The target is the N-terminal part of a bifunctional DNA primase/polymerase from Streptomyces.

Target sequence: MSNASQADSVWSGRLEPDQATRDTWSSSPHSTVLVGCGLEWDAIVIAPLERGLAALSRLGLPMDRGYPVLADYVRQELIVHVPAGTARRCTAQGTRSLTTGSWLLVPAGQRGSICATWLSIPHHTRLRFVDPGELSDALRQVDQTGAASHASLLPPP

Starting minibinder, which serves as the template: MFTVIIHREYPDGRLEELERLENLTPAEVNRIYARLAQSEETDIVAFLHDEDSGDWWILFEAKR

Folding the sequences together gives this model.
């Protein structure tokens, strides 16, 4: 029912929503918003989804400590938020860096959508980010073991 | 630049294009989302395409 904590968090406030957007966020847990990267954060897109999850497991990343991690279940991608300006430090093959000029659909409501679902919800009072270099190393380790799927099987519509 | 394509979805899964909105800014995309979310229409699926990156998303799905 309530989206108050998400709408009032340091994370959502940095999106600088107008009143109409805030009203939309309050009315639906499924709301999403298109936001730019590069100012408040960068992101790393990892395909397929299970490869990204295996990498986070190798890092020992706690999924309940406010490190923003999104799933796009339609494209089977994991989106990991990293500090602004740092996405290029992730050099693992098969990843995409989202930085200035890039855009991302993110949840504005509690759940978001099938294309933008929080697997790890941003901390309500602090920005916490995964280190892109550590993520890059974890991905290479996953690839060496062959533990993750290697490619998305779903083309875009 | 963004494109939003709004479809009607039929029971057999077929999609009929109803509206194609091209050359959109991010602000315009967010306004289109709000319009769709306020609508009472069902059986609507809208796709969002980032023409510069090739990224795409299901922007909106209406439930029955």
């Amino acid at each position: 029912m309530s989206n108050a904590s998400q709408a009032d968090s340091v994370w959502s406030g940095r999106l600088e929503p107008d009143q109409a957007t805030r009203d939309t966020w309050s009315s639906s847990p499924h709301s999403t918003v298109l936001v730019g990267c590069g100012l408040e954060w960068d992101a790393i897109v990892i395909a397929p989804l299970e490869r990204g999850l295996a990498a986070l497991s190798r890092l020992g990343l706690p999924m309940d400590r406010g490190y923003p991690v999104l799933a796009d279940y339609v494209r089977q991608e994991l989106i990991v938020h990293v500090p602004a300006g740092t996405a290029r430090r992730c050099t693992a093959q098969g990843t995409r860096s989202l930085t200035t000029g890039s855009w991302l659909l993110v949840p504005a409501g509690q759940r978001g959508s099938i294309c933008a679902t929080w697997l790890s919800i941003p901390h309500h009072t602090r920005l916490r980010f995964v280190d892109p270099g550590e993520l890059s190393d974890a991905l290479r380790q996953v690839d060496q073991t062959g533990a993750a799927s290697h490619a998305s099987l779903l083309p875009p519509p | 630049m963004f494109t939003v394509i709004i479809h009607r979805e039929y029971p057999d899964g077929r999609l009929e294009e109803l509206e194609r909105l091209e050359n959109l800014t991010p602000a315009e995309v967010n306004r289109i989302y709000a319009r769709l979310a306020q609508s009472e229409e069902t059986d609507i699926v809208a796709f969002l395409h980032d023409e510069d990156s090739g990224d795409w998303w299901i922007l909106f799905e209406a439930k029955r």

Every structure and binding effect here is a computed prediction; none comes from a measurement.

How does P26W+D50V+D55Q affect binding? In the binder, helix residue P26 rests on target W103, D50 grazes that same tryptophan, and D55 forms salt bridges with target R75 and R96.

Result: Predicted binding suffers badly, and no reliable pose emerges. Losing the salt bridges or crowding W103 could be responsible, but the substitutions cannot be judged separately.

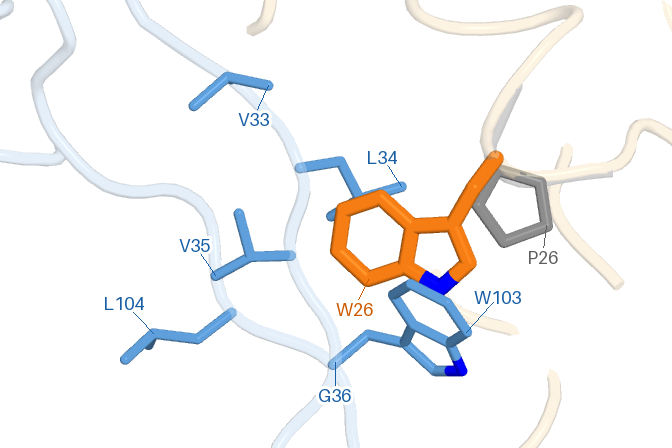
P26W overlaid on the template's pose near target L34 and W103, with the old side chain gray, the new one orange and target residues blue. Here and below, any dashes link polar atoms that lie close in one sampled model; only those that persist from model to model count as bonds in the text.

Might L48R bind more poorly? L48, on the binder's third strand, lies against target L34.

Result: Yes, much poorer binding is expected. The candidate has no convincing placement, probably because a charged arginine suits this hydrophobic patch poorly.

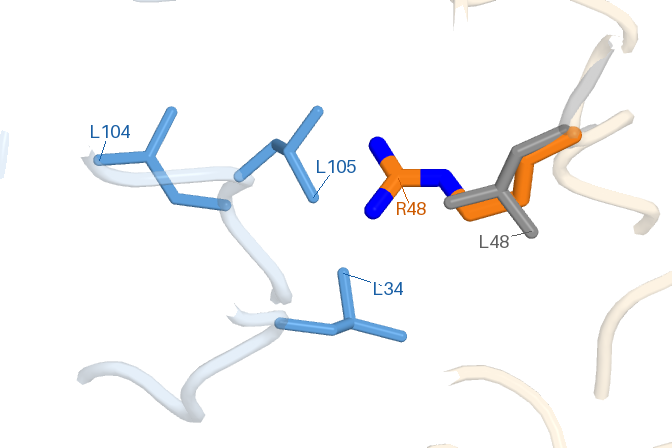
L48R overlaid on the template's pose, with target L34, L104 and L105.

What would you expect from H7Y+Y33R+H49V? The binder's Y33, on the helix, touches target S31, while neither histidine makes a lasting target contact.

Result: Probably weaker binding. R33 still touches S31 and adds hydrogen bonds to target T32 and the backbone of target H30, while binder W56 loses target P156. The extra bonds do not explain the decline; the histidine substitutions might disturb the binder's own strands.

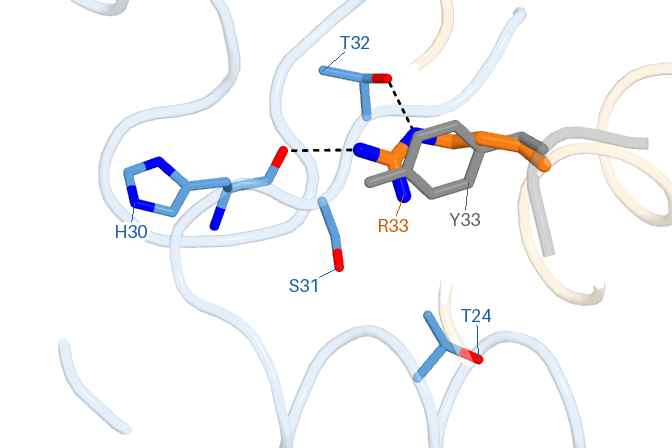
Y33R beside target H30, S31 and T32.

Does W56D improve or worsen binding? W56, on the binder's fourth strand, spreads across target V74, R75, P155 and P156.

Result: It worsens predicted binding. D56 makes only a backbone hydrogen bond to R75, and binder W57 loses target W103. A small acid apparently cannot replace the broad ring, even beside an arginine.

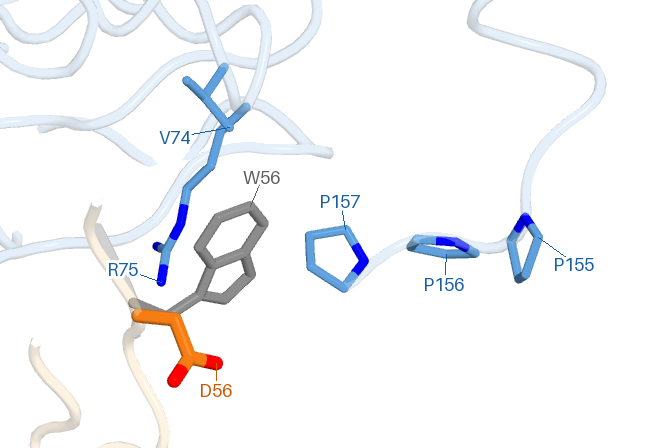
W56D with target V74, R75, P155 and P156.

Keep, cut or indifferent on V29L+F47L+L59K? The binder's V29 contacts target L34, F47 brushes target P157, and L59 just reaches target T32 and L105.

Result: Cut; predicted binding falls sharply, with no dependable pose. Extra bulk against L34 or a charge near L105 might be responsible, though neither is tested alone.

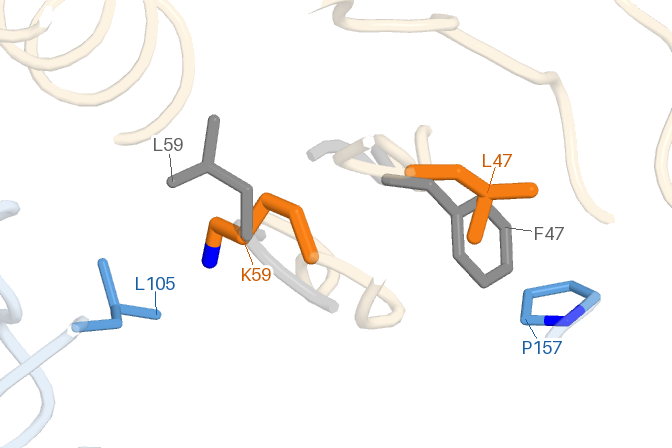
L59K and F47L overlaid on the template's pose, with target L105 and P157.

What is the effect of F47Q? The binder's third-strand phenylalanine has only that glancing contact with target P157.

Result: Predicted binding is essentially unaltered, and the template stays. Q47 makes no persistent contact, and binder W56 loses target P156, suggesting that these contacts with the target's tail matter little.

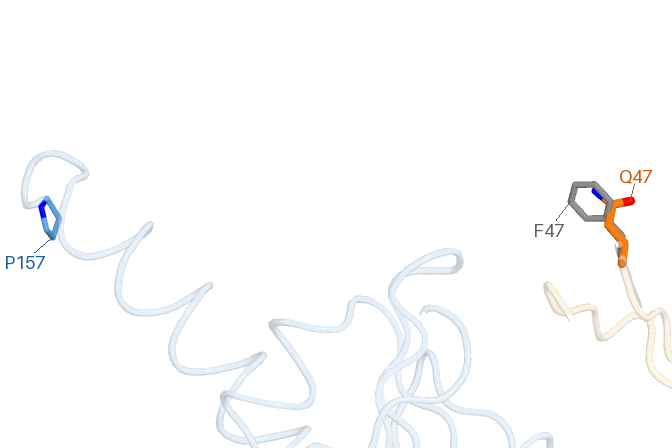
F47Q near target P157.

Should F47M+D50G+L59R bind less well? All three binder residues make light contacts: F47 with target P157, D50 with W103, and L59 with T32 and L105.

Result: Yes, far weaker binding is expected, and no trustworthy pose appears. Since position 47 tolerates glutamine, suspicion falls more on a strand-loosening glycine or another positive charge at 59.

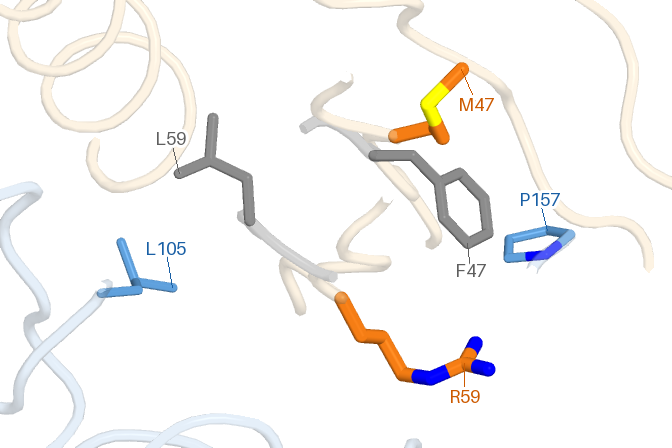
L59R and F47M overlaid on the template's pose, with target L105 and P157.

What, if anything, will D50L do to binding? The binder's D50 sits on the third strand, at the fringe of target W103.

Result: Probably weaken it. L50 only skims target G101 and W103, while binder L59 settles against target L105 and W56 loses P156. The contacts offer no clear cause, though the leucine may be left largely exposed.

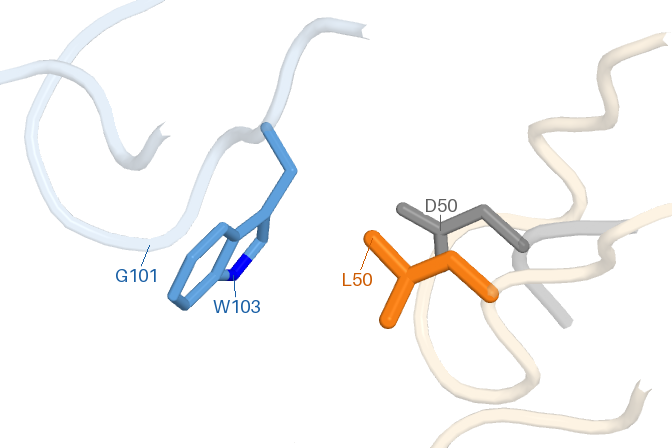
D50L beside target G101 and W103.

Is L59E a help or a hindrance? L59, on the binder's fourth strand, makes only slight contact with target T32 and L105.

Result: It improves predicted binding and becomes the template. E59 hydrogen-bonds to target S113 and lies against C115, and the pose shifts. Binder N30, A37 and Q38 gain contacts with target V33, S31 and T24 respectively, while binder Y33 leaves S31, L48 leaves L34 and W56 leaves V74. The benefit may come from this reseating as much as from the hydrogen bond.

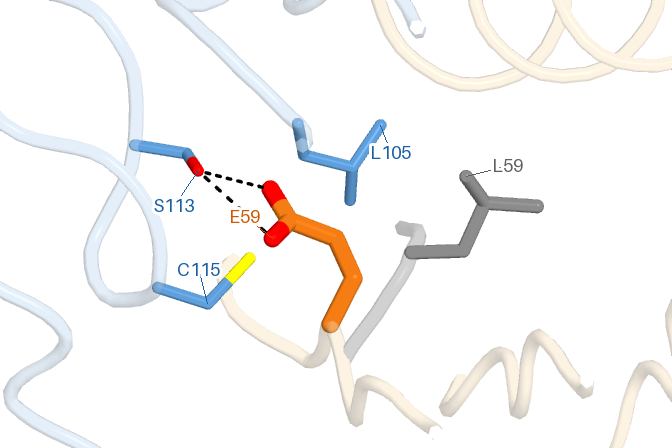
L59E with target L105, S113 and C115.

What is your call on V29I+L48A+F60L? In this template, binder V29 touches target L34, L48 touches L105, and F60 touches V74 and I114.

Result: Cut; binding is predicted to be much worse, with no credible pose. Shrinking L48 could leave a gap in the hydrophobic contact, but the other substitutions may contribute.

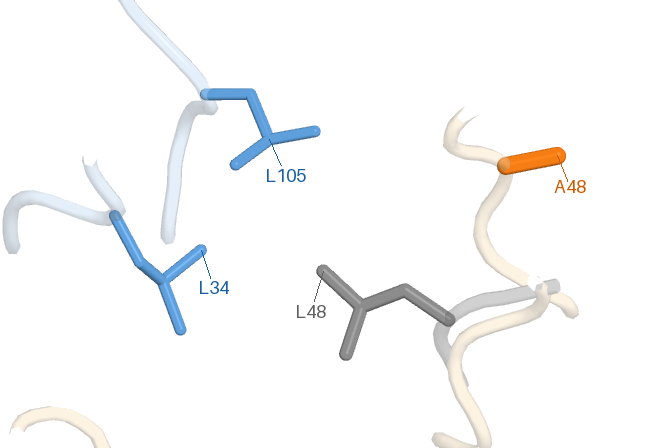
L48A overlaid on the template's pose, with target L34 and L105.

How does binding respond to L48E+E59D+E61D? Binder L48 rests on target L105, E59 engages S113 and C115, and loop residue E61 has no stable target contact.

Result: Predicted binding drops steeply, and the candidate cannot be placed with confidence. A charge at 48 is again suspect, and the shorter D59 may also fall short of S113.

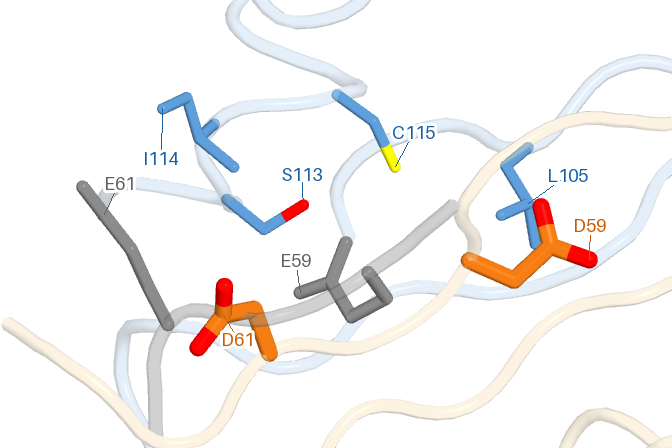
E59D and E61D overlaid on the template's pose, with target L105, S113, I114 and C115.

Might L48F+S53R+E61K weaken binding? Binder L48 contacts target L105, while loop residues S53 and E61 have no regular partner on the target.

Result: Yes, a large loss is expected, again without a reliable pose. Phenylalanine is hydrophobic but may be the wrong shape, although the added positive charges cloud that reading.

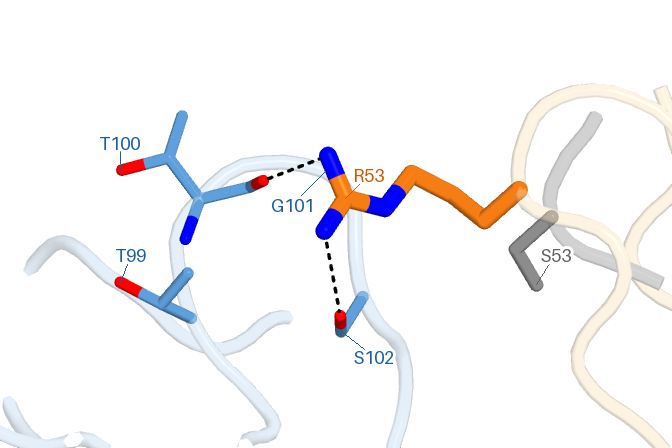
S53R near target T99, T100, G101 and S102.

What do you expect F2M to do? F2, on the binder's first strand, nestles against target L34 and W103.

Result: Probably weaken binding. M2 keeps both partners and binder Y33 gains target L105, but binder D55 loses its salt bridge to R75 and W57 loses L104. A rigid ring may brace this patch better than flexible methionine.

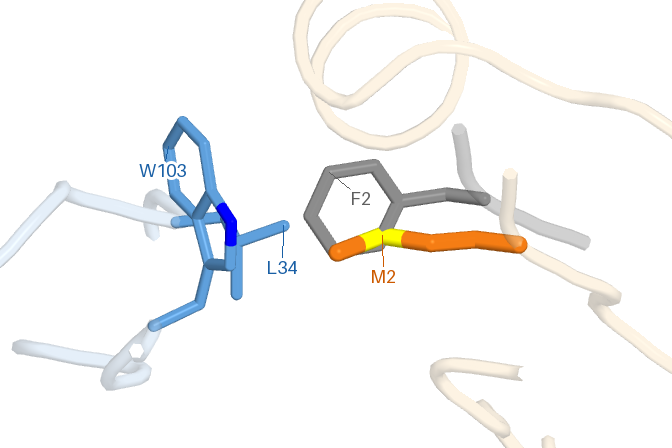
F2M against target L34 and W103.

Can you tell which way Y33N+I58M+E59L shifts binding? Binder Y33 now only grazes target T32 and L105, I58 touches V74, and E59 contacts S113 and C115.

Result: Predicted binding improves, and all three substitutions enter the template. N33 hydrogen-bonds to both the side chain and backbone of T32, M58 retains V74, and the restored L59 rests on L105. Binder L48 regains target L34 and W56 regains V74, while A37 loses S31, W57 loses L104 and F60 loses I114. Short polar bonds alongside renewed hydrophobic contact plausibly explain the gain, though no single substitution can claim it.

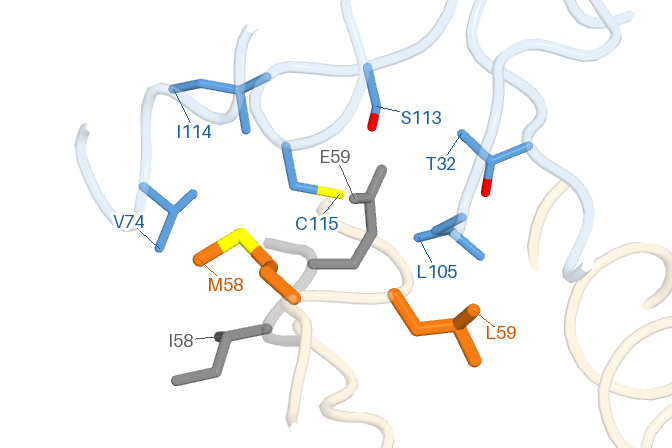
E59L and I58M with target T32, V74, L105, S113 and C115.

Keep, cut or indifferent on D55R? The binder's fourth-strand D55 pairs with target R75 and R96.

Result: Cut; predicted binding worsens greatly. R55 finds salt bridges with target D72 and E77 but presses against R75 and sits near R96, both positive like itself. Binder L59 gains a backbone hydrogen bond to target T32, yet W56 loses V74 and R75, and M58 loses V74. Repulsion probably pries this edge away.

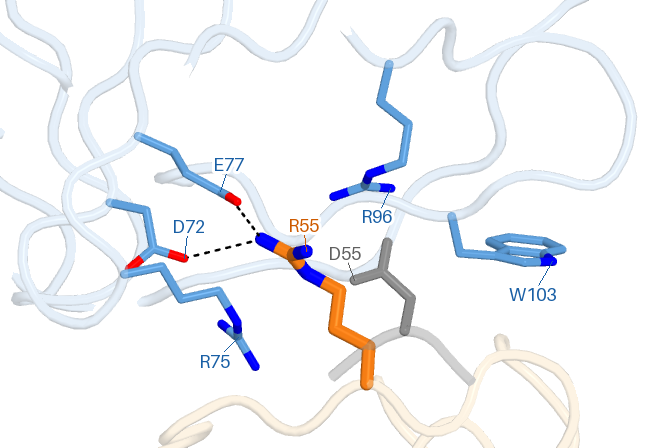
D55R among target D72, R75, E77 and R96.

What effect does F60Q have? F60, on the binder's fourth strand, has no consistent target contact in the current template.

Result: Predicted binding improves, and the substitution is kept. Q60 makes no lasting contact either, but binder A37 regains target S31 and E61 settles on I114. The effect looks indirect, perhaps because removing the ring lets its neighbors sit closer.

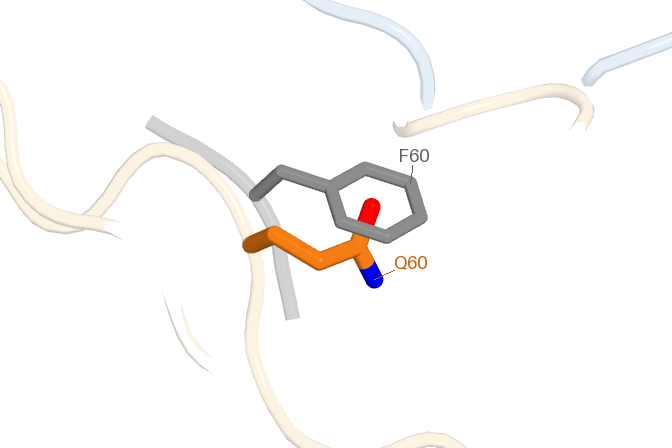
F60Q, with no target residue near enough to be drawn.

This candidate is the best overall. It differs from the start by Y33N+I58M+F60Q and is predicted to bind far better, with a confidently modelled interface.

Final sequence: MFTVIIHREYPDGRLEELERLENLTPAEVNRINARLAQSEETDIVAFLHDEDSGDWWMLQEAKR

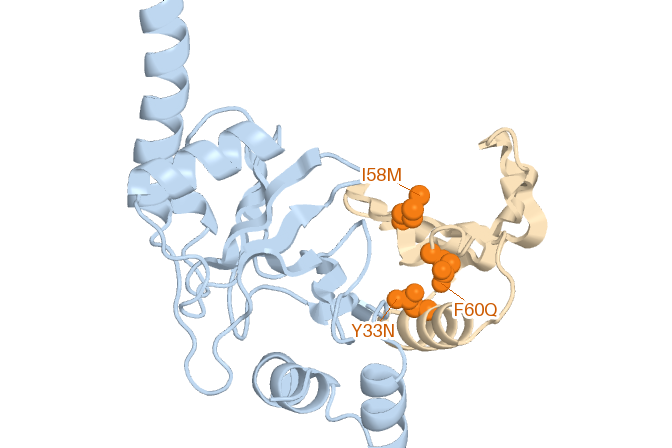
The final complex, with the target pale blue, the binder pale orange and the side chains that differ from the start as orange spheres.

So what does this target want? The predictions favor hydrophobic cover for its L34, W103 and L105, supplied by binder F2, P26, V29, L48, W57 and L59. Phenylalanine does better than methionine at 2, and every candidate that replaces L48 fares badly, although only arginine is tried alone. Target V74 and R75 suit a broad ring at binder 56, with M58 alongside, and the target's R75 and R96 suit an acid at 55.

Along the binder's helix, the favored design uses asparagines at 30 and 33 to hydrogen-bond with target L34's backbone and with T32. Position 59 accommodates leucine or glutamate, through different contacts, and position 60 does better with glutamine than with phenylalanine. The predictions argue against a positive charge at 48 or 55, an aspartate at 56 and a leucine at 50, and more tentatively against lysine or arginine at 59.